The starting design is a nanobody (VHH) modelled against inositol monophosphatase from Pseudomonadota, with its CDR3 lying along a strand of the target. The target sequence may represent only one domain of the protein, and both chains are numbered sequentially rather than by an antibody scheme.

Target: MSTTGSQPSQSSEPTQLLHLVFGGELTSLEGITFRDLSKLDIVGIFPDYASAAMAWKAKAQQTVDSALTRYFIVHLHKLLQP

Starting design: QVQLQESGGGLVQPGGSLRLSCAASGSISSFDRVGWYRQVPGKERELVATIYSGGGTYFADSARGRFTISRGNAKNTVYLQMNNLKPEDTAVYYCWSLGDPESPRPTWGQGTQVTVSS

Here is the predicted structure of the unmutated complex.
Amino acid sequence: MSTTGSQPSQSSEPTQLLHLVFGGELTSLEGITFRDLSKLDIVGIFPDYASAAMAWKAKAQQTVDSALTRYFIVHLHKLLQP
Amino acid sequence: QVQLQESGGGLVQPGGSLRLSCAASGSISSFDRVGWYRQVPGKERELVATIYSGGGTYFADSARGRFTISRGNAKNTVYLQMNNLKPEDTAVYYCWSLGDPESPRPTWGQGTQVTVSS
């Protein structure tokens, strides 16, 4: 669970822009309904888009043999705003 | 938003070949995947082939061994090479993509007709 709360950013510290990477097997690539929620793969939460994109690409490449498996990047930093 | 345009469909005899092209209005190099569906009237769309951002490919059983999918190097184009075509391959072929990992919605082209008949 990421830290919650509003606080002015410090000029000397990097800003955290939390990104969640997760995925699983969908019932159809035309939607976002997962076949089995207990099998979702929560890859991790990353401090910037670049690190999230690297993790996402690695998972997408590892699962090309599963046609209905898809991974997503969710911009948590945009959703966890005061 | 990126738009997709198919070309290369047509009439061909059984055993023949066609090469379908899908041109994107912008870069698709970072897309999750780009591929082809086909639809016979009265039936649901059927996934045919997919190429992933990392170069991996997927083929439906009906296409495996006869079709190949590739990406142009400097172009925003994906190709479906269809060989040893059969009457069962007659359908409207749609280019289709899953874009950035943040966007859940697929993008569809307008479709190109492929007809395989003697």

In CDR3, P101 rests against target W56, F72 and I73 and forms a main-chain hydrogen bond with I73, while E102 hydrogen-bonds to target Y49 and H75. Binder W96, L98, P106 and framework W108 cover the target loop at L29 and E30. From CDR1, D32 forms a salt bridge with target R70, and R33 hydrogen-bonds to the backbone of target A67 and T69. From CDR2, Y52 and Y58 lie against target V64 and A67, respectively.

All structures and outcomes described here come from computation, and no affinity has been measured. Each round mutates the working design, the best so far, and is judged against it.

Round 1 introduces D32L+P101L, in CDR1 and CDR3, and is predicted to impair binding severely. No reliable pose emerges, so the new contacts cannot be read. Leucine cannot reproduce the salt bridge from D32 to target R70, and it lacks the rigid ring that P101 sets against target W56, F72 and I73. Either loss could be responsible, and the starting design is kept.

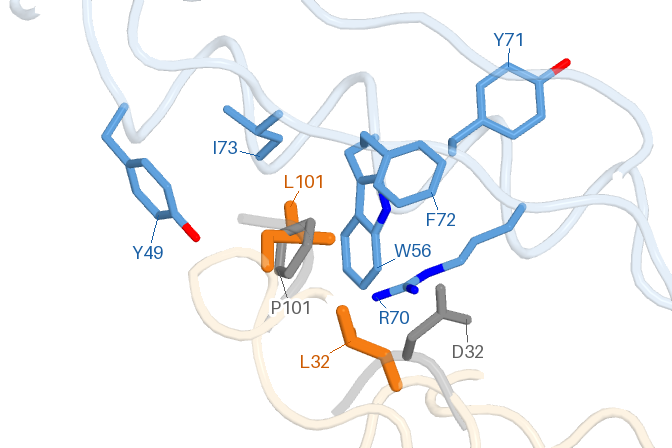
D32L+P101L laid onto the earlier design's pose near target W56, R70, F72 and I73, with old side chains gray, new ones orange and target residues blue. These views use one predicted model apiece and draw its polar contacts as dashes; the discussion ignores those that don't recur across predictions.

In round 2, F31I+P106L leaves predicted binding essentially unchanged. CDR1 residue F31 only grazes target W56, and isoleucine makes no persistent contact. In CDR3, L106 keeps the proline's contact with target E30 and also reaches L29, while binder Y52 gains a hydrogen bond to the backbone of target V64. The added contacts bring no net benefit, and neither mutation is retained.

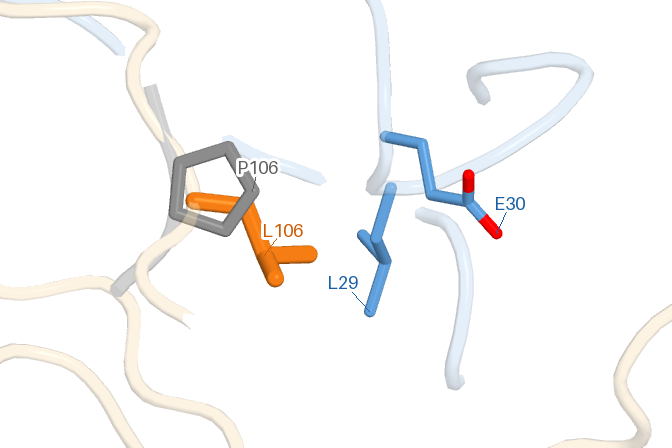
P106L beside target L29 and E30.

Round 3 pairs a CDR2 mutation with one in CDR3, Y52E+P101K, and the calculation strongly disfavors it. The complex cannot be modelled with confidence. Both original residues lie on largely nonpolar surfaces, Y52 on target V64 and P101 on target W56, F72 and I73. Charged groups are costly to bury without a partner, which may explain the rejection.

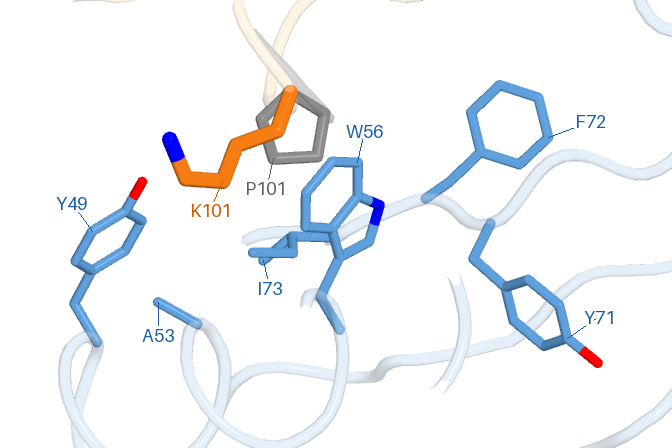
P101K near target Y49, W56, F72 and I73.

R33Y+G56A, tested in round 4, is predicted to impair binding and is dropped. The pose is again uncertain. Tyrosine in CDR1 is unlikely to match the hydrogen bonds that arginine donates to the backbone carbonyls of target A67 and T69. Binder G56, in CDR2, has only marginal contact with target V64, although alanine could restrict the loop's shape.

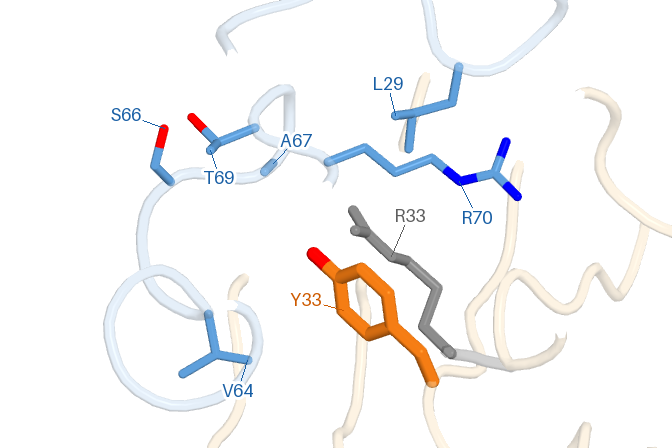
R33Y near target A67, T69 and R70.

Round 5 makes D32E+D100G, which is predicted to improve binding. In CDR1, the longer glutamate preserves the salt bridge to target R70 and the contact with target W56, and now also lies against R70. In CDR3, D100 scarcely meets that arginine, whereas the backbone of G100 hydrogen-bonds to it. Extra reach at one position and backbone freedom at the other may both help, though their shares cannot be separated. Both mutations enter the working design.

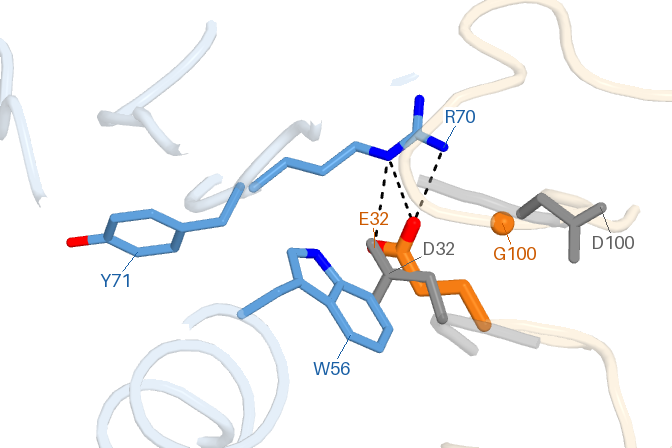
D32E+D100G with target W56, R70 and Y71.

In round 6, the CDR2 mutation Y58F is neither favored nor disfavored by the calculation. Phenylalanine sits against target A67 just as tyrosine does, suggesting that the ring supplies the contact and the hydroxyl adds little. The working design keeps Y58.

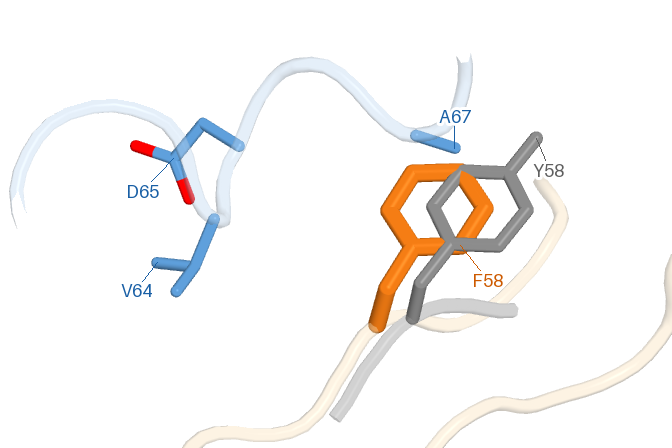
Y58F near target V64, D65 and A67.

Round 7 tests G99A in CDR3, and the calculation favors it. Neither glycine nor alanine has a lasting contact with the target, so the contacts do not explain the gain. One possibility is that alanine steadies a loop that has carried consecutive glycines since round 5. A99 is carried forward.

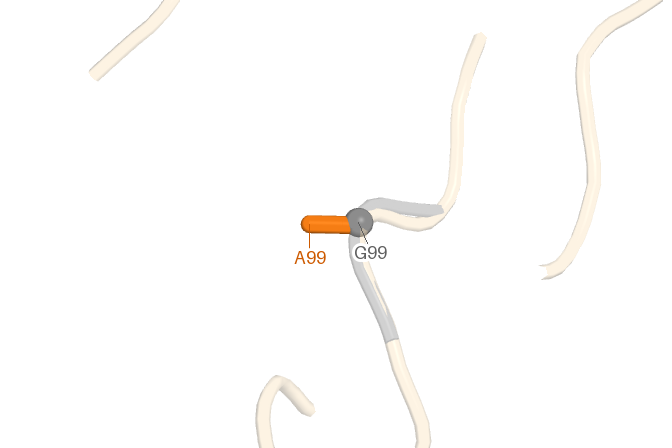
G99A, with no target residue close enough to be drawn.

With E32D+Y52W, round 8 is predicted to impair binding markedly. Restoring aspartate in CDR1 keeps the salt bridge but gives up the additional packing against target R70. In CDR2, the working design's Y52 both touches target V64 and hydrogen-bonds to its backbone; tryptophan extends to target A60 but loses that bond. The shorter acid, the bulkier ring or both may fit less well, and the pair is discarded.

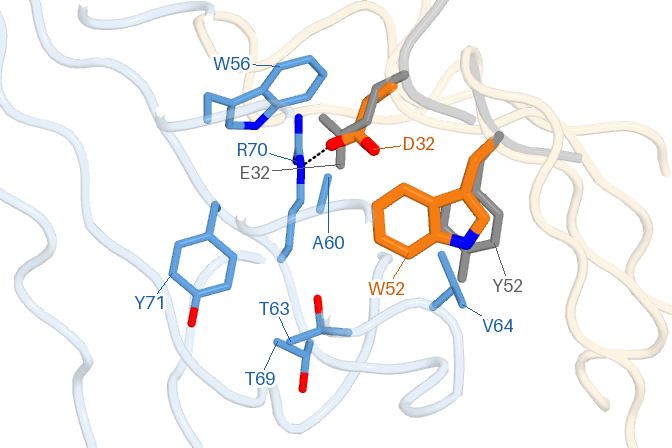
E32D+Y52W near target W56, A60, V64 and R70.

Round 9 changes only CDR1, through R33M, and is disfavored by the calculation. Methionine settles against target R70 but cannot replace the hydrogen bonds to the backbone of target A67 and T69. The backbone bond from binder P104 to R70 also disappears. Because the mutation stands alone, it directly supports keeping R33, whose polar tip appears to supply something that a long nonpolar chain cannot.

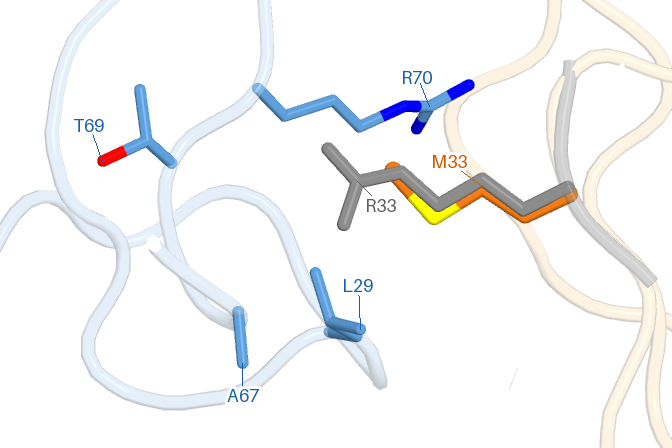
R33M near target A67, T69 and R70.

In round 10, the CDR3 pair P101Y+P106L is predicted to impair binding substantially and is not kept. Y101 touches target W56 and I73 and hydrogen-bonds to target Y49, but loses the contact with F72 and the main-chain bond to I73. Binder E102 loses its hold on Y49, and binder Y52 its hydrogen bond to target V64. L106 again meets target L29 and E30, as it did without net harm in round 2. Suspicion therefore falls on the tyrosine, which seems to disturb the pairing with the strand.

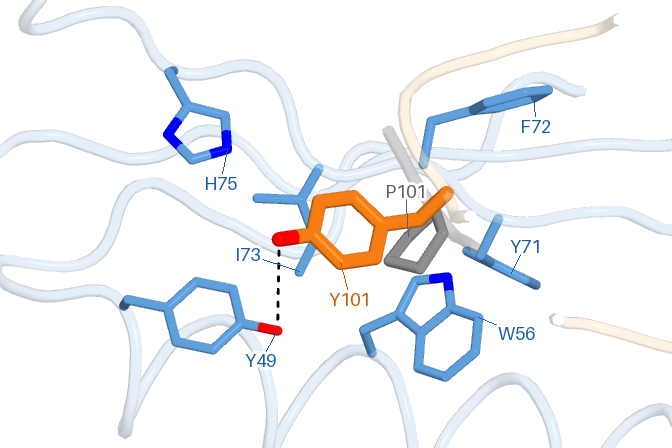
P101Y near target Y49, W56, F72 and I73.

Round 11 combines R33D+Y52W, in CDR1 and CDR2, and is heavily disfavored. It yields no dependable pose. Aspartate cannot donate the hydrogen bonds that R33 makes to target A67 and T69, and tryptophan replaces the tyrosine at target V64 as in round 8. Both positions have already featured in rejected variants, and the working design is unchanged.

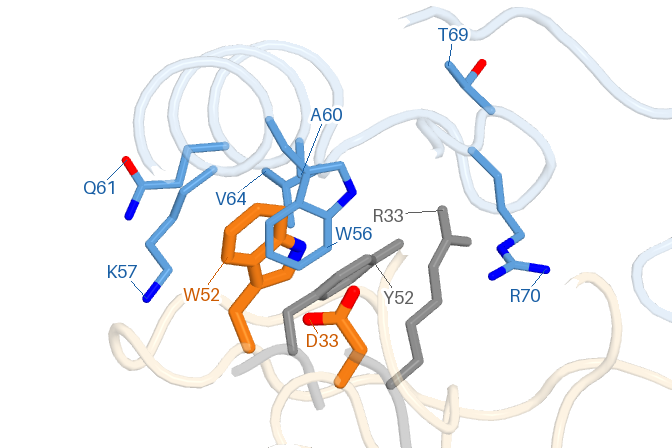
R33D+Y52W near target A60, V64, T69 and R70.

For E102F+P106H in round 12, both in CDR3, the calculation predicts a large impairment of binding. F102 lies against target Y49, I73 and H75 but cannot form the glutamate's hydrogen bonds to Y49 and H75. H106 stays against target E30. Elsewhere, the backbone bond to target R70 shifts from binder G100 to A99, and binder Y58 and L98 gain contact with target D65 and L29, respectively. Binder W108 leaves E30, and binder Y52 loses its hydrogen bond. The new packing does not appear to offset these losses, so the variant is set aside.

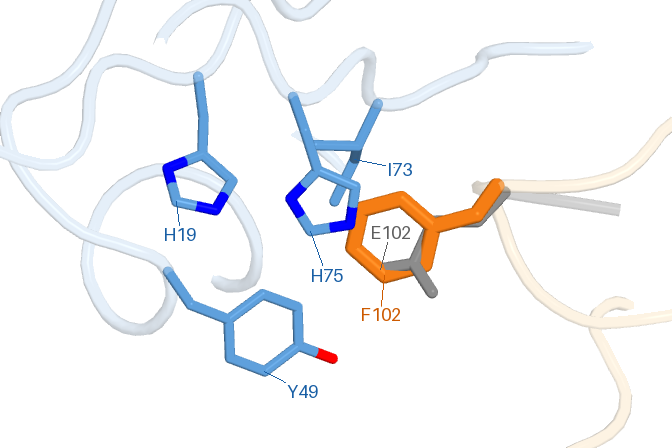
E102F near target Y49, I73 and H75.

Round 13 applies R33Q+S103R, which the calculation strongly disfavors. In CDR1, glutamine is polar but shorter than arginine, and it merely brushes target L29 instead of bonding to A67 and T69. In CDR3, R103 preserves the serine's backbone hydrogen bond to target R70, while adding a positive charge in that arginine's neighborhood. The lost CDR1 bonds fit the result of round 9, though R103 may contribute. Neither mutation is kept.

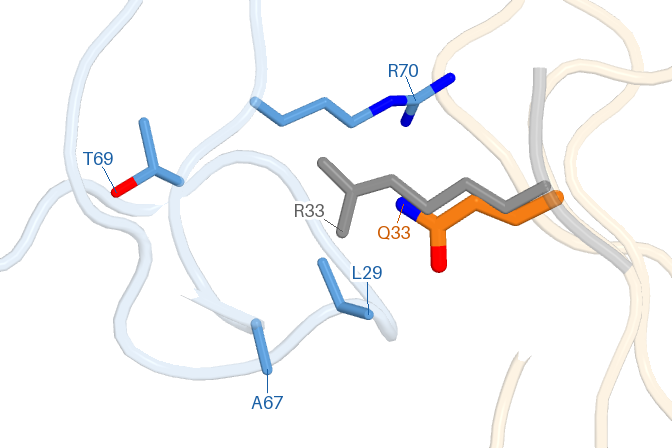
R33Q near target L29, A67, T69 and R70.

L98G+E102D shortens two CDR3 side chains in round 14 and is predicted to impair binding greatly. Glycine gives up nearly all of the leucine's contact with target R70. Aspartate still hydrogen-bonds to target H75 but no longer reaches Y49, and the backbone bond from binder S103 to R70 is lost. Length may matter as well as charge at position 102, although the missing leucine confounds that reading. The working design stands.

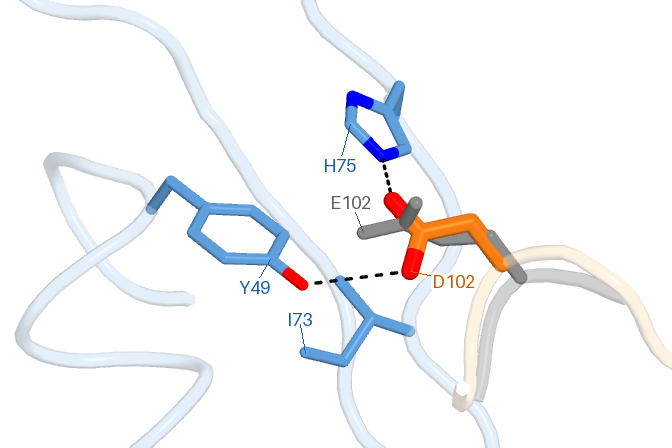
E102D near target Y49, I73 and H75.

In round 15, P101Y+E102I alters adjacent CDR3 residues and is sharply disfavored by the calculation. The model gives no trustworthy placement. The pair removes both the proline that fits against target W56, F72 and I73 and the carboxylate that engages target Y49 and H75. This is consistent with the earlier losses at these positions, and both original residues stay.

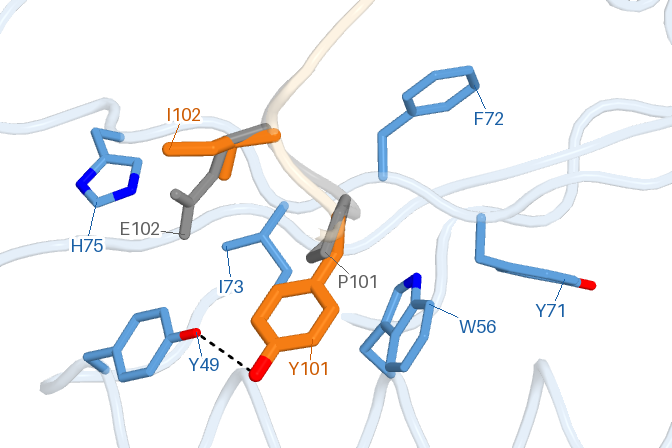
P101Y+E102I near target Y49, W56, I73 and H75.

Round 16 introduces Y58H+G100I, in CDR2 and CDR3, and is predicted to impair binding severely. H58 still touches target A67, and I100 keeps the backbone bond to target R70. Binder E102 and P104 even gain contact with target I73 and I32, respectively, while binder Y52 loses its hydrogen bond to target V64. The contacts hardly account for so large a drop. A branched residue may strain the loop at position 100, or histidine may suit A67 poorly. The pair is not retained.

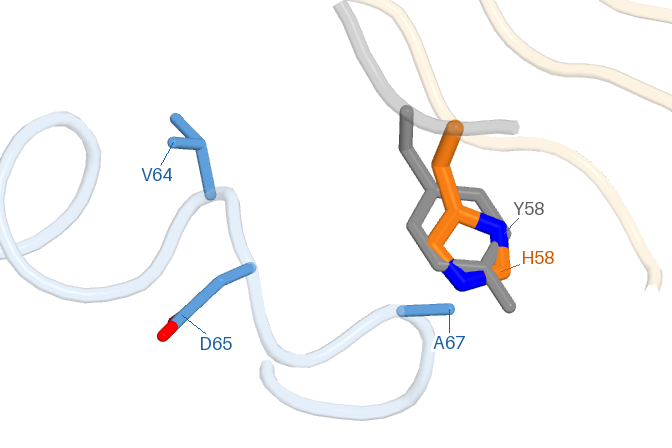
Y58H near target V64, D65 and A67.

Y52H+P104I, in round 17, is favored by the calculation. In CDR2, histidine stays against target V64 without the tyrosine's backbone hydrogen bond, so that bond appears dispensable. In CDR3, I104 retains the proline's backbone bond to target R70 and adds contact with target G31 and I32. This extra nonpolar packing is a plausible source of the gain, but neither mutation is tested alone. Both join the working design.

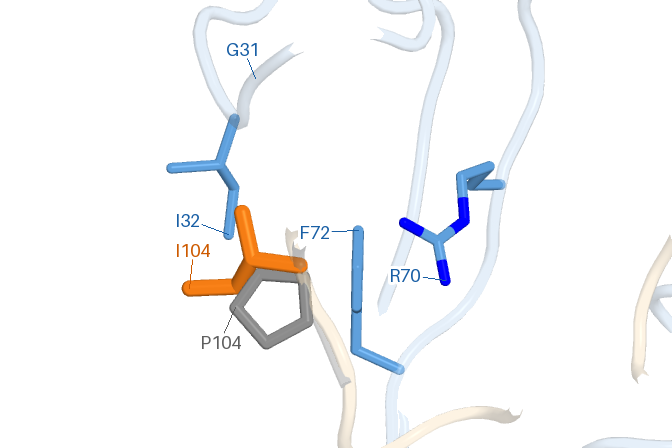
P104I near target G31, I32, R70 and F72.

Round 18 makes L98F+P101A in CDR3, and a large impairment of binding is predicted. F98 keeps the leucine's contact with target R70 and adds L29. A101 preserves the main-chain bond to target I73 and still touches W56 and I73, but no longer meets F72. Binder G100 and I104 both lose their backbone bonds to R70, and I104 leaves target G31. Greater bulk at 98 or lost rigidity at 101 may shift the loop, and the variant is rejected.

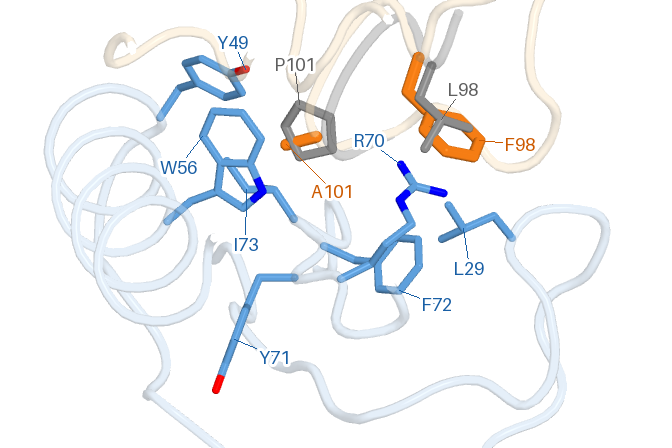
L98F+P101A near target L29, W56, R70, F72 and I73.

In round 19, R33E+G56D places acids in CDR1 and CDR2 and is strongly disfavored. No credible pose is obtained. In the working design, R33 lies close to the like-charged target R70, so reversing its charge might seem helpful. Glutamate, however, cannot donate hydrogen bonds to the backbone of target A67 and T69, and binder D56 adds a charge near nonpolar target V64. The working design is retained.

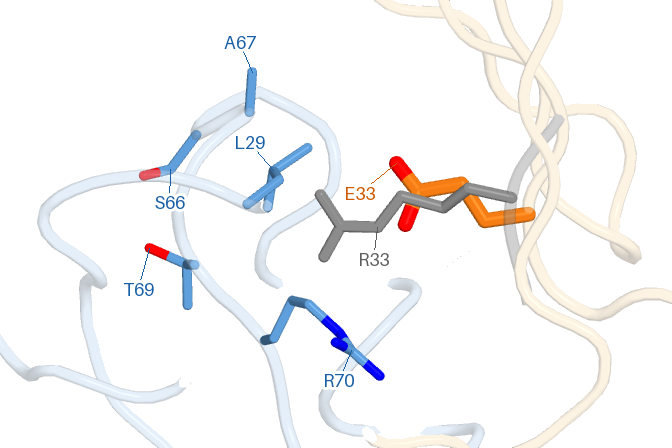
R33E near target A67, T69 and R70.

The best design overall is the one reached in round 17, carrying D32E+Y52H+G99A+D100G+P104I. It has a confidently modelled interface and is predicted to bind far better than the starting design.

Final design: QVQLQESGGGLVQPGGSLRLSCAASGSISSFERVGWYRQVPGKERELVATIHSGGGTYFADSARGRFTISRGNAKNTVYLQMNNLKPEDTAVYYCWSLAGPESIRPTWGQGTQVTVSS

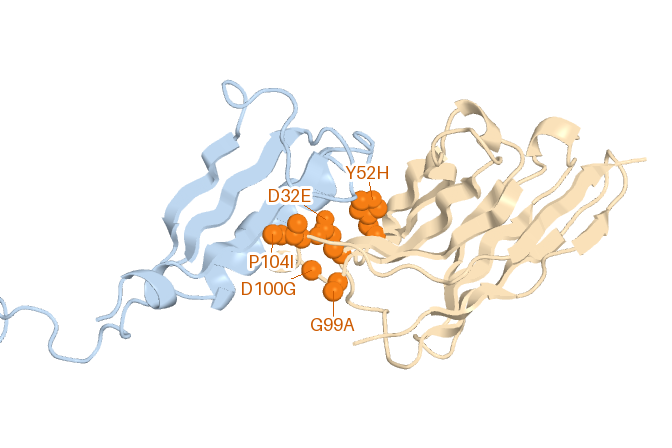
The whole final complex, with the target pale blue, the binder pale orange and the side chains that differ from the start shown as orange spheres.

Against this target, the predictions favor a CDR3 that follows the strand closely. They support a compact, rigid proline at binder position 101, against target W56, F72 and I73, and a glutamate at 102, long enough to hydrogen-bond to both target Y49 and H75. Target R70 is best surrounded by an acid at binder position 32, a leucine at 98 and the backbone of residues 100, 103 and 104. E32, G100 and the nonpolar I104, which reaches target G31 and I32, all belong to favored pairs, while A99 is favored alone despite having no steady contact.

The predictions also favor arginine at binder position 33, apparently for its hydrogen bonds to the backbone of target A67 and T69, even with a like charge nearby. Modest aromatic rings suit the CDR2 contacts: histidine or tyrosine at 52, and tyrosine or phenylalanine at 58. The changes to avoid are replacing R33, P101 or E102, placing tryptophan or an acid at 52, and adding branched bulk at 100, although only R33 among these is tested in isolation. Extra packing is generally not favored when it costs the hydrogen bonds that hold the binder along the target strand.